Q: A loop tryptophan sits in this site on AclJ, a protein from Actinomycetota, along with other aromatic side chains and several arginines. What does such a surface ask of a minibinder?

The target sequence is: MIDLSTLAGEDFCYLTTTGRVTGRPHEIEIWFSLVPETNTLYMLSGGGDRSDWVRNLRRDPGVTVRIAGEQFSGRAREARDAEEDELARRLLVEKYESSPGRLANWRRRALPVTVDLST

The starting binder, 83 residues long, is: DESAEEVLERLFDEAKDGSESTIRDIISRFLSRMRGSGLSDEELFEEFKDGYDDAVSERPSRFKRFSESELRSFFDSVRRRLR

Predicted complex (target, then binder):
């Protein structure tokens, strides 16, 4: 039985997408916020539409997430509505901002990405 | 023709590590490429900081998390040398 609450405190995760040109795995380190209650993982992409990993998951939303050695399958997507968009931004900033307002520009500019983790 | 965002994205992607000396090198190369851009020193610092935050969020084990005052100090130091 996997305890997502314990993993939510980890500093970063590894996201693997499928290369849209090559078909091969494309792994990145990235900041994340995990909501165990909904089995949902949130990230923000500073590169947004330009990011290879965002482009990859738009083509093939099947992804793998690794947190502290634990591996999960999931399906990536963008926010369903403005409420989820705002939630993603709030959660990431709350977890990683070292002082109030330090990440204000990043919060505004970045593209939220959601992963629904498989059970 | 390249925007500040695009220049910084490339420079941070190419970086081998996130040490102070590497960050100073990125600032130097960024400022050289932005000559004639019309951006003020404050605008250039804010662009640099945005690119740094993007890099830290997507390569957190590679880039040391410097404070804003440290980043400002690095930036001002490099800017002074290039004038």
């Amino acid at each position: 039985m996997i305890d997502l609450s314990t993993l939510a405190g980890e500093d970063f995760c590894y996201l693997t997408t499928t290369g849209r040109v090559t078909g091969r795995p494309h792994e990145i380190e990235i900041w994340f916020s995990l909501v165990p209650e909904t089995n949902t993982l949130y990230m923000l992409s500073g590169g947004g539409d330009r990011s290879d990993w965002v482009r990859n998951l738009r083509r093939d939303p099947g992804v793998t997430v690794r947190i502290a050695g634990e591996q999960f399958s999931g399906r990536a997507r963008e926010a369903r509505d403005a409420e989820e968009d705002e939630l993603a931004r709030r959660l990431l900033v709350e977890k990683y901002e070292s002082s109030p307002g330090r990440l204000a520009n990043w919060r505004r500019r970045a593209l939220p990405v959601t992963v629904d983790l498989s059970t | 023709d390249e925007s500040a965002e695009e220049v910084l994205e490339r420079l941070f992607d190419e970086a081998k590590d996130g040490s102070e000396s590497t960050i100073r090198d990125i600032i130097s190369r960024f400022l050289s490429r932005m000559r004639g851009s019309g951006l003020s020193d404050e605008e250039l610092f804010e662009e640099f900081k945005d690119g740094y935050d993007d890099a830290v969020s997507e390569r957190p084990s590679r880039f040391k998390r410097f404070s804003e005052s440290e980043l400002r100090s690095f930036f001002d130091s490099v800017r002074r040398r290039l004038r």

A: The binder meets the target's Trp31 and its neighbors mainly through helix 3 and the following loop. Nothing here comes from an assay: structures and binding effects alike are model predictions. Each variant is compared with the reference, the best design so far, which is initially the starting binder.

Q: With E9Y + D53A, in helices 1 and 3, would the complex be more or less stable?

A: Far less stable, by prediction. In the reference, binder Glu9 forms a salt bridge with target Arg50, while binder Asp53 pairs with target Arg102 and rests against Leu103. The variant removes both charges and cannot be placed reliably, so the cost of each replacement is unknown.

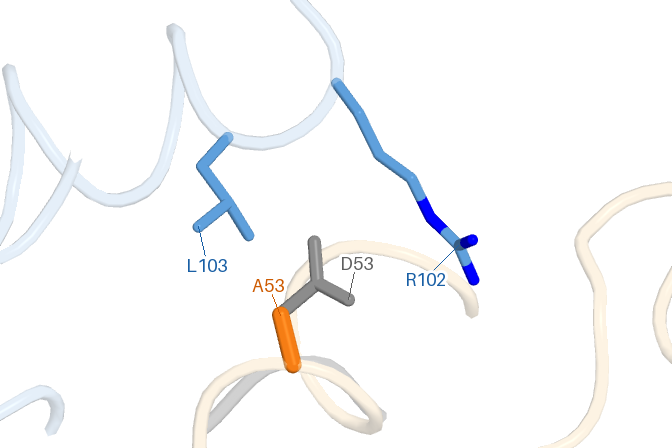
D53A is shown near target Arg102 and Leu103, with the old side chain gray, the new one orange and the target's residues blue. Dashes in these pictures mark polar contacts in a single prediction; the text goes by what most predictions agree on, which may be fewer bonds.

Q: True or false: E58R + P60I, in helix 3 and the following loop, would favor binding.

A: False; it is predicted to disfavor binding strongly. Binder Glu58 hydrogen-bonds to the target's Trp53 and Gly46 backbone, and binder Pro60 nestles against target Phe12, Glu29 and Trp31. No dependable complex emerges for the variant. Either the charge reversal or the loss of proline's rigid ring could be responsible.

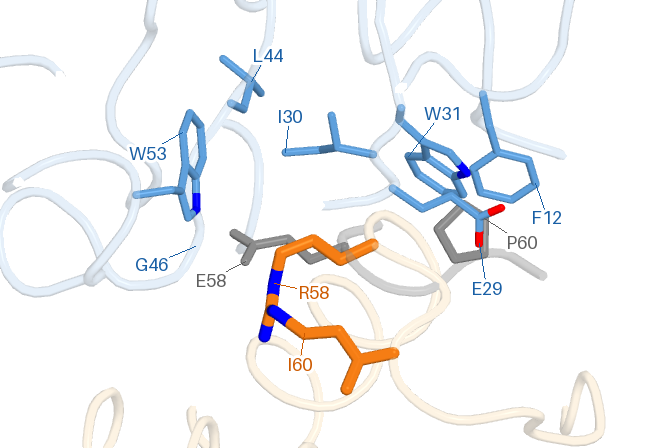
E58R + P60I is shown among target residues including Phe12, Trp31, Gly46 and Trp53.

Q: Does D54W, in helix 3, improve complementarity at the interface?

A: No, predicted binding is far worse. Binder Asp54 lies against target Gly46 and forms a salt bridge with Arg109. Tryptophan has no charge and probably too much bulk for that spot, though its own contacts remain uncertain.

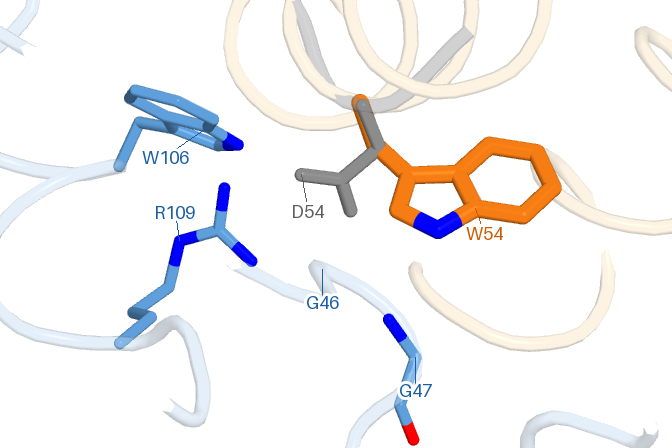
D54W is laid onto the reference pose, beside target Gly46, Gly47, Trp106 and Arg109.

Q: Would K49F, also in helix 3, make the complex more or less stable?

A: Much less stable in the model, with no trustworthy binding arrangement. Binder Lys49 touches target Arg102 despite their like charges. Removing that repulsion might seem helpful, so the contacts do not readily explain the loss.

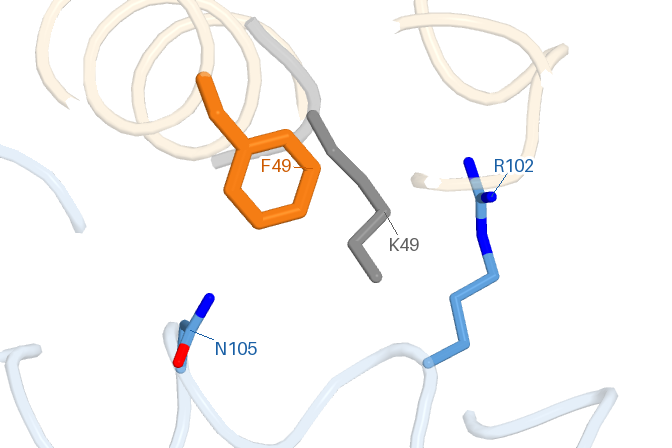
K49F is shown with target Arg102 and Asn105.

Q: True or false: E9D + S57A, in helices 1 and 3, would favor binding.

A: False; computed binding is about the same, and the reference stays. Binder Asp9 still reaches target Arg50. Binder Ala57, like the serine, sits against target Trp31 and Trp106 and keeps the backbone-to-backbone hydrogen bond with Trp31, which suggests that the serine hydroxyl is dispensable.

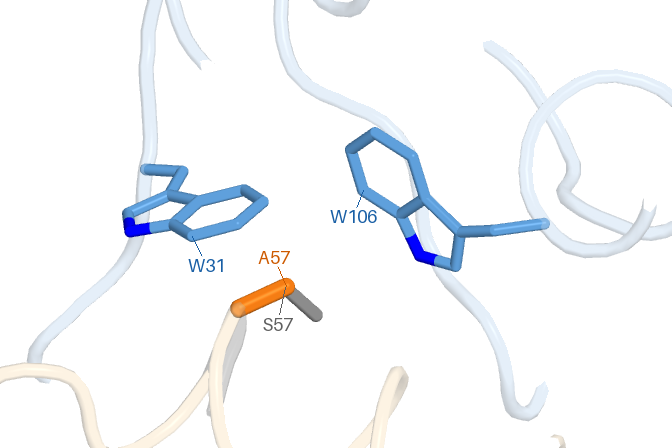
S57A is shown with target Trp31 and Trp106.

Q: Does S57I improve the fit?

A: No, modelled binding worsens sharply, and the binder has no clear placement. Isoleucine branches close to the backbone, so it may crowd the target tryptophans that serine touches and prevent the backbone hydrogen bond from forming.

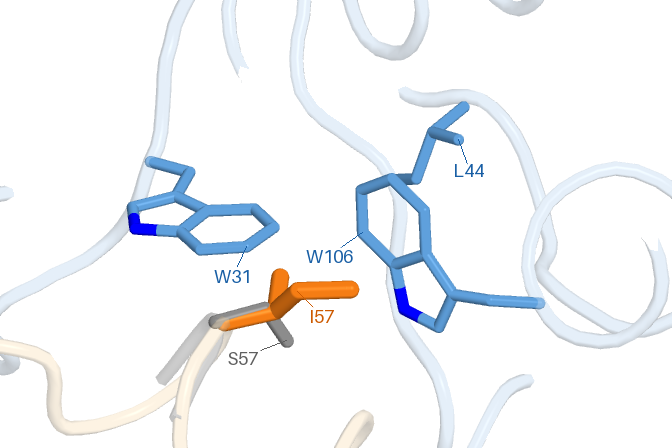
S57I is overlaid on the reference pose, with target Trp31, Leu44 and Trp106.

Q: If E58Q goes into helix 3, is the complex more or less stable?

A: Less stable, as predicted. Binder Gln58 keeps the hydrogen bond to target Trp53, but loses glutamate's bond to the Gly46 backbone and its snug contact with Ile30 and Trp53. Nearby, target Arg109 trades its salt bridge with binder Asp54 for one with binder Glu47. A carboxylate, which accepts hydrogen bonds at both oxygens, appears to suit this spot better than an amide.

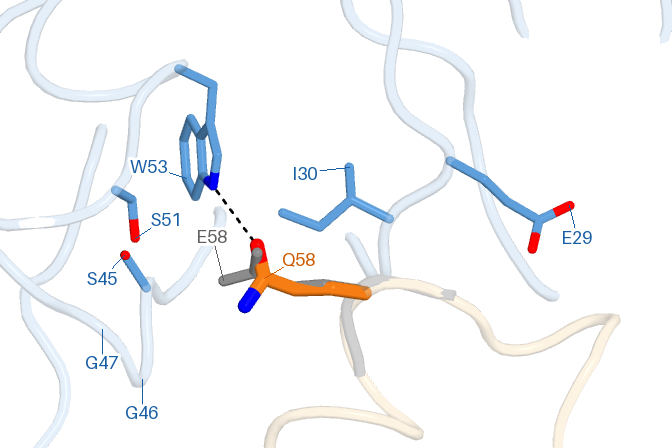
E58Q is shown among target residues including Ile30, Gly46 and Trp53.

Q: True or false: S61K + R62D, in the loop after helix 3, would favor binding.

A: False; expected binding falls steeply. Binder Ser61 touches target Phe12 and hydrogen-bonds to Glu29 through both backbone and side chain, whereas binder Arg62 only grazes that glutamate. The variant finds no convincing position. A long lysine may be unable to copy serine's close bonding, but neither replacement is isolated.

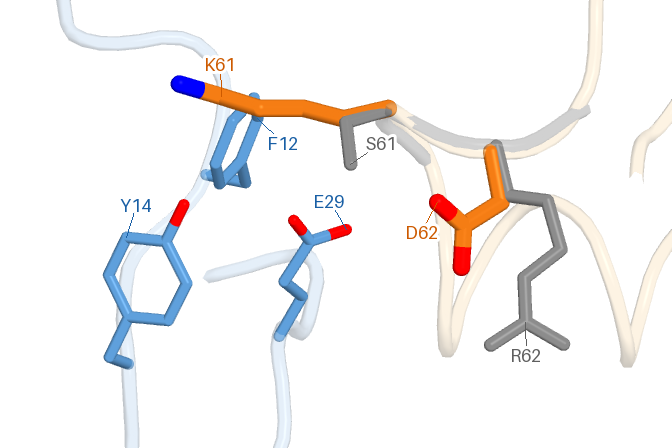
S61K + R62D is laid onto the reference pose, near target Phe12, Tyr14 and Glu29.

Q: Does S57L improve complementarity?

A: No, binding is predicted to be far worse, with no reliable complex to inspect. Leucine branches farther out than isoleucine yet also fares badly, so size is the likelier problem where serine meets target Trp31 and Trp106.

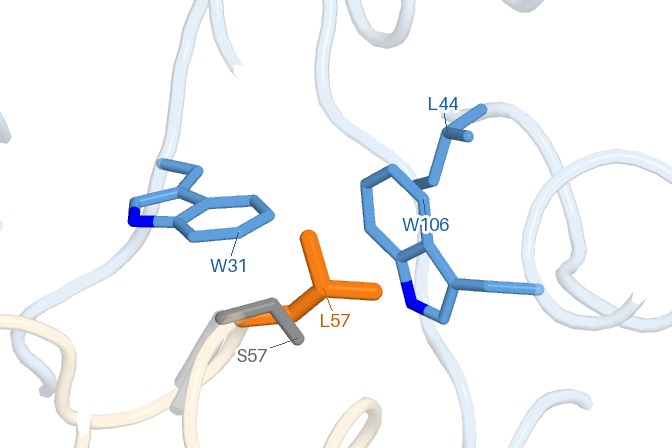
S57L is overlaid on the reference pose, with target Trp31, Leu44 and Trp106.

Q: Would D50N + D53M, both in helix 3, raise or lower stability?

A: Lower it greatly, according to the model. Binder Asp50 hydrogen-bonds to target Asn105 and pairs with Arg109, while binder Asp53 pairs with target Arg102. Neutralizing both may leave this positive target helix short of partners, although the variant's geometry is unresolved.

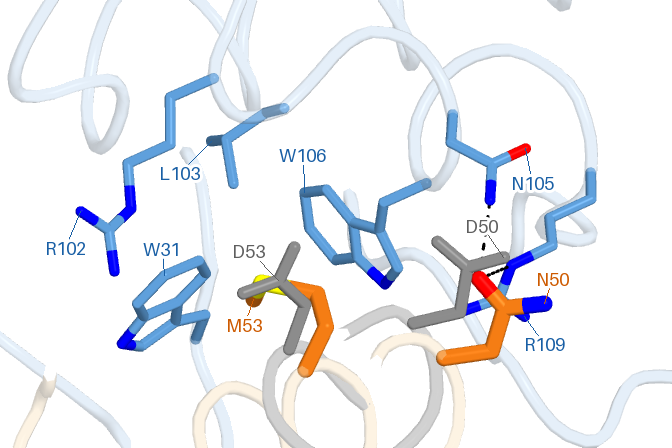
D50N + D53M is shown with target residues including Arg102, Asn105, Trp106 and Arg109.

Q: True or false: S19D, in an earlier binder loop, would favor binding.

A: True, by prediction, and this variant becomes the reference. Neither serine nor aspartate makes lasting contact with the target there. Binder Asp53 gains contact with target Trp106, but how that or the improvement follows from the replacement is unclear.

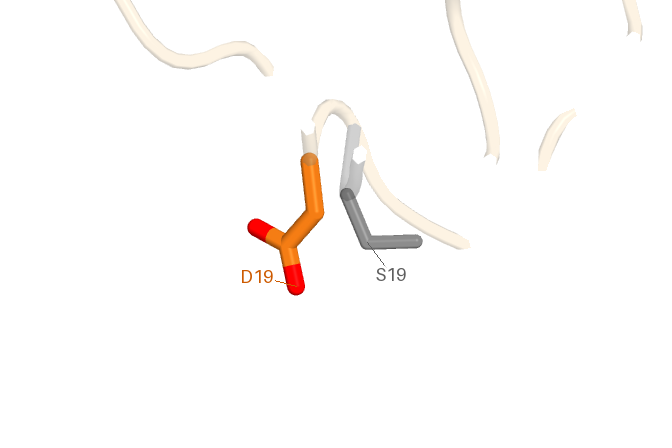
S19D is shown with no target residue close enough to be drawn.

Q: Does P60I alone improve the fit?

A: No, computed binding is far worse, and the binder's placement becomes uncertain. This replacement is therefore harmful even with binder Glu58 intact. Proline probably both shapes the loop and offers a compact surface to target Phe12, Glu29 and Trp31.

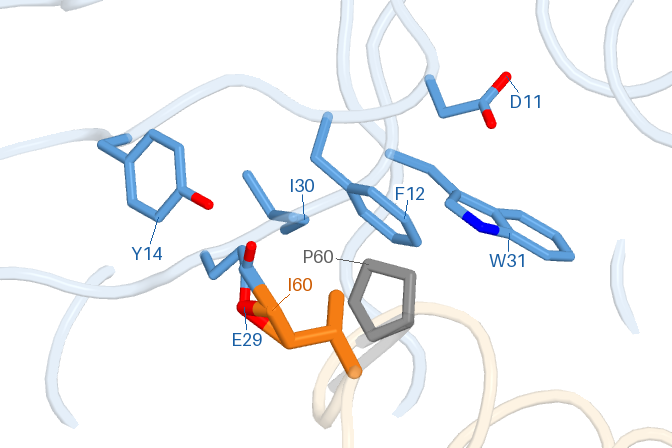
P60I is shown among target residues including Phe12, Glu29 and Trp31.

Q: With D50N + R65D, in helix 3 and the following loop, is the complex more or less stable?

A: More stable in the prediction, so both join S19D in the reference. Binder Asn50 gives up the salt bridge with target Arg109 and the bond to Asn105, but still touches and hydrogen-bonds to Arg109. Binder residue 65 leaves target Asp11 and Trp31, and as aspartate it bonds to Ser98 and forms a salt bridge with Arg102. Binder Lys49 and Phe66 also gain hydrogen bonds with Arg102, though the lysine brings a like charge close. This network plausibly helps, but neither replacement can be credited alone.

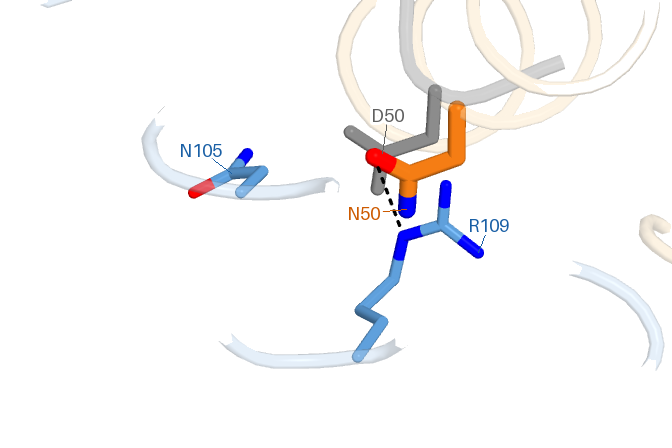
D50N is shown with target Asn105 and Arg109.

Q: True or false: R80S, in helix 4, would favor binding.

A: False; predicted binding is essentially unchanged, and the replacement is not kept. Neither side chain engages the target steadily, which fits the result.

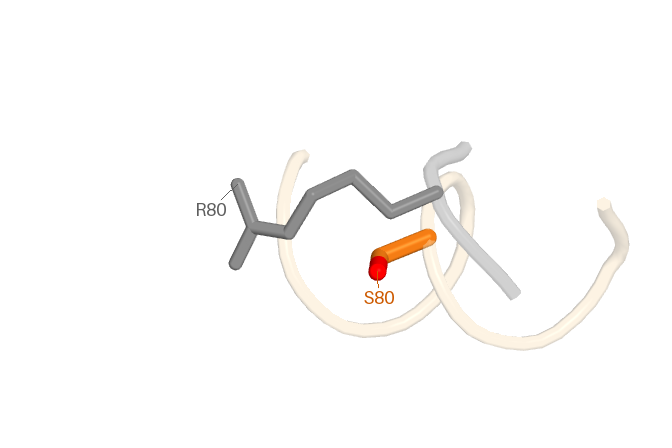
R80S is shown with no target residue near enough to be drawn.

Q: Does Y52Q + S57R, in helix 3, improve complementarity?

A: No, modelled binding is much worse, without a credible arrangement of the pair. Binder Tyr52 only brushes target Arg102, while binder Ser57 lies against the target's Trp31 and Trp106. Crowding by arginine would match the isoleucine and leucine results, though losing the tyrosine could matter too.

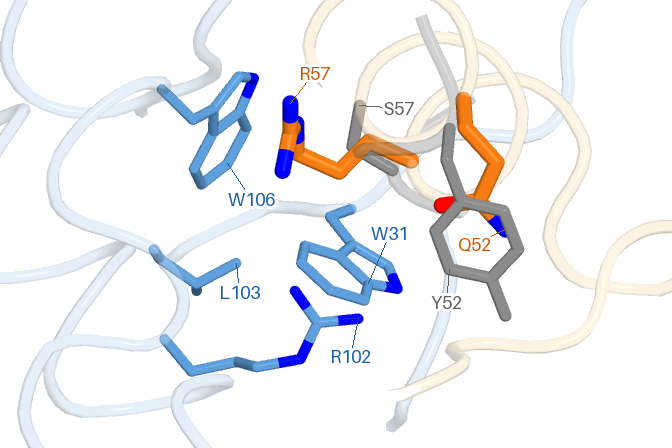
Y52Q + S57R is shown with target Trp31, Arg102, Leu103 and Trp106.

Q: Would N50S make the complex more or less stable?

A: Less stable, the model predicts, so asparagine stays. Binder Ser50 still touches and hydrogen-bonds to target Arg109, but the backbone bond between them goes. So do the salt bridge from binder Asp54 to Arg109 and the bond from binder Lys49 to target Arg102. New contacts, including salt bridges from binder Glu5 and Glu47 to Arg109, apparently do not compensate.

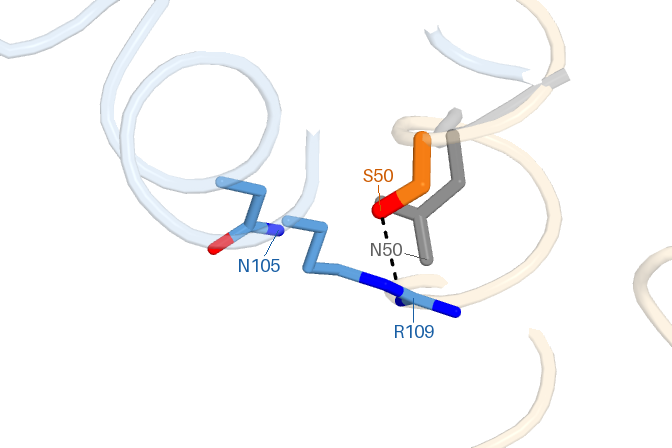
N50S is shown with target Asn105 and Arg109.

Q: True or false: P60M + E68D, in the loop and helix 4, would favor binding.

A: False; it is expected to disfavor binding heavily, and the variant has no settled position. Binder Glu68 scarcely reaches target Arg102, whereas binder Pro60 fits against target Phe12, Glu29 and Trp31. Given P60I, losing proline is the likelier cause, though this pair cannot establish it.

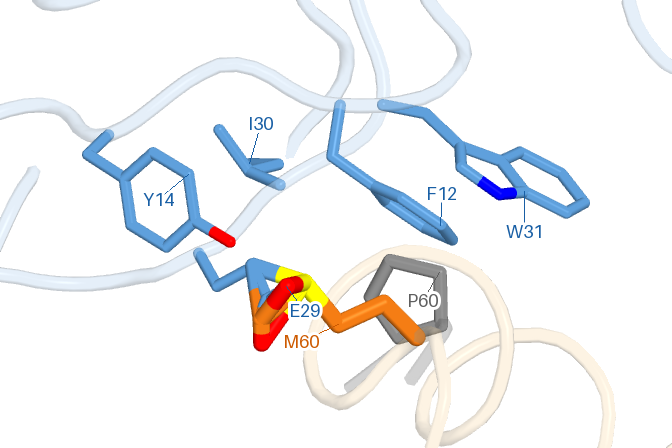
P60M is shown among target residues including Phe12, Glu29 and Trp31.

Q: Does V56L, in helix 3, improve the fit?

A: Yes, predicted binding improves, and the replacement is kept. Both valine and leucine lean on target Trp31, and the longer leucine may cover its ring better. The gain comes even though binder Asn50 loses its hydrogen bonds to target Arg109, so those bonds seem not to be essential.

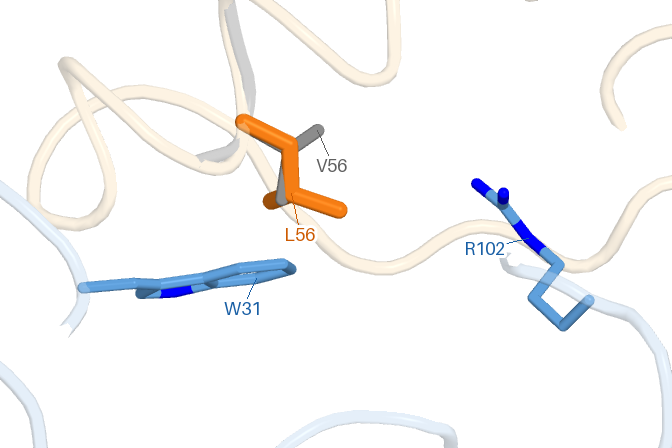
V56L is shown with target Trp31 and Arg102.

Q: Which design ranks highest overall?

A: The one carrying S19D + D50N + V56L + R65D. It is predicted to bind far better than the start, and its interface is modelled with confidence.

Its sequence is: DESAEEVLERLFDEAKDGDESTIRDIISRFLSRMRGSGLSDEELFEEFKNGYDDALSERPSRFKDFSESELRSFFDSVRRRLR

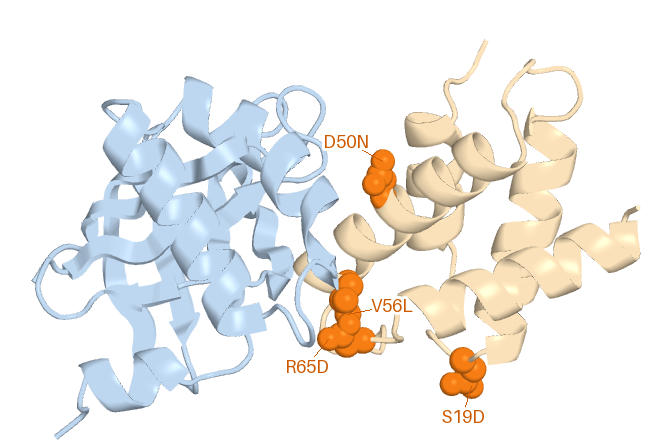
The whole final complex is shown with the target pale blue, the binder pale orange and the side chains that differ from the start as orange spheres.

Q: So what does this target want from a binder?

A: The predictions favor a close fit around target Trp31: leucine at binder position 56, a small serine or alanine at 57 that permits the backbone hydrogen bond, and proline at 60. Binder Ser61 continues that surface by bonding to target Glu29.

Around this core, they favor acidic side chains. Binder Glu58 bonds to target Trp53, binder Asp54 pairs with target Arg109, binder Asp53 and Asp65 pair with target Arg102, and glutamate or aspartate at binder position 9 meets target Arg50. Binder position 50 does better with asparagine than serine, and Lys49 and Asp19 are favored for reasons the contacts leave open.

The changes predicted to weaken binding, and so best avoided, are adding bulk at binder positions 54 or 57, replacing Pro60, neutralizing Glu58 and stripping several acids from the face that meets the target's arginines.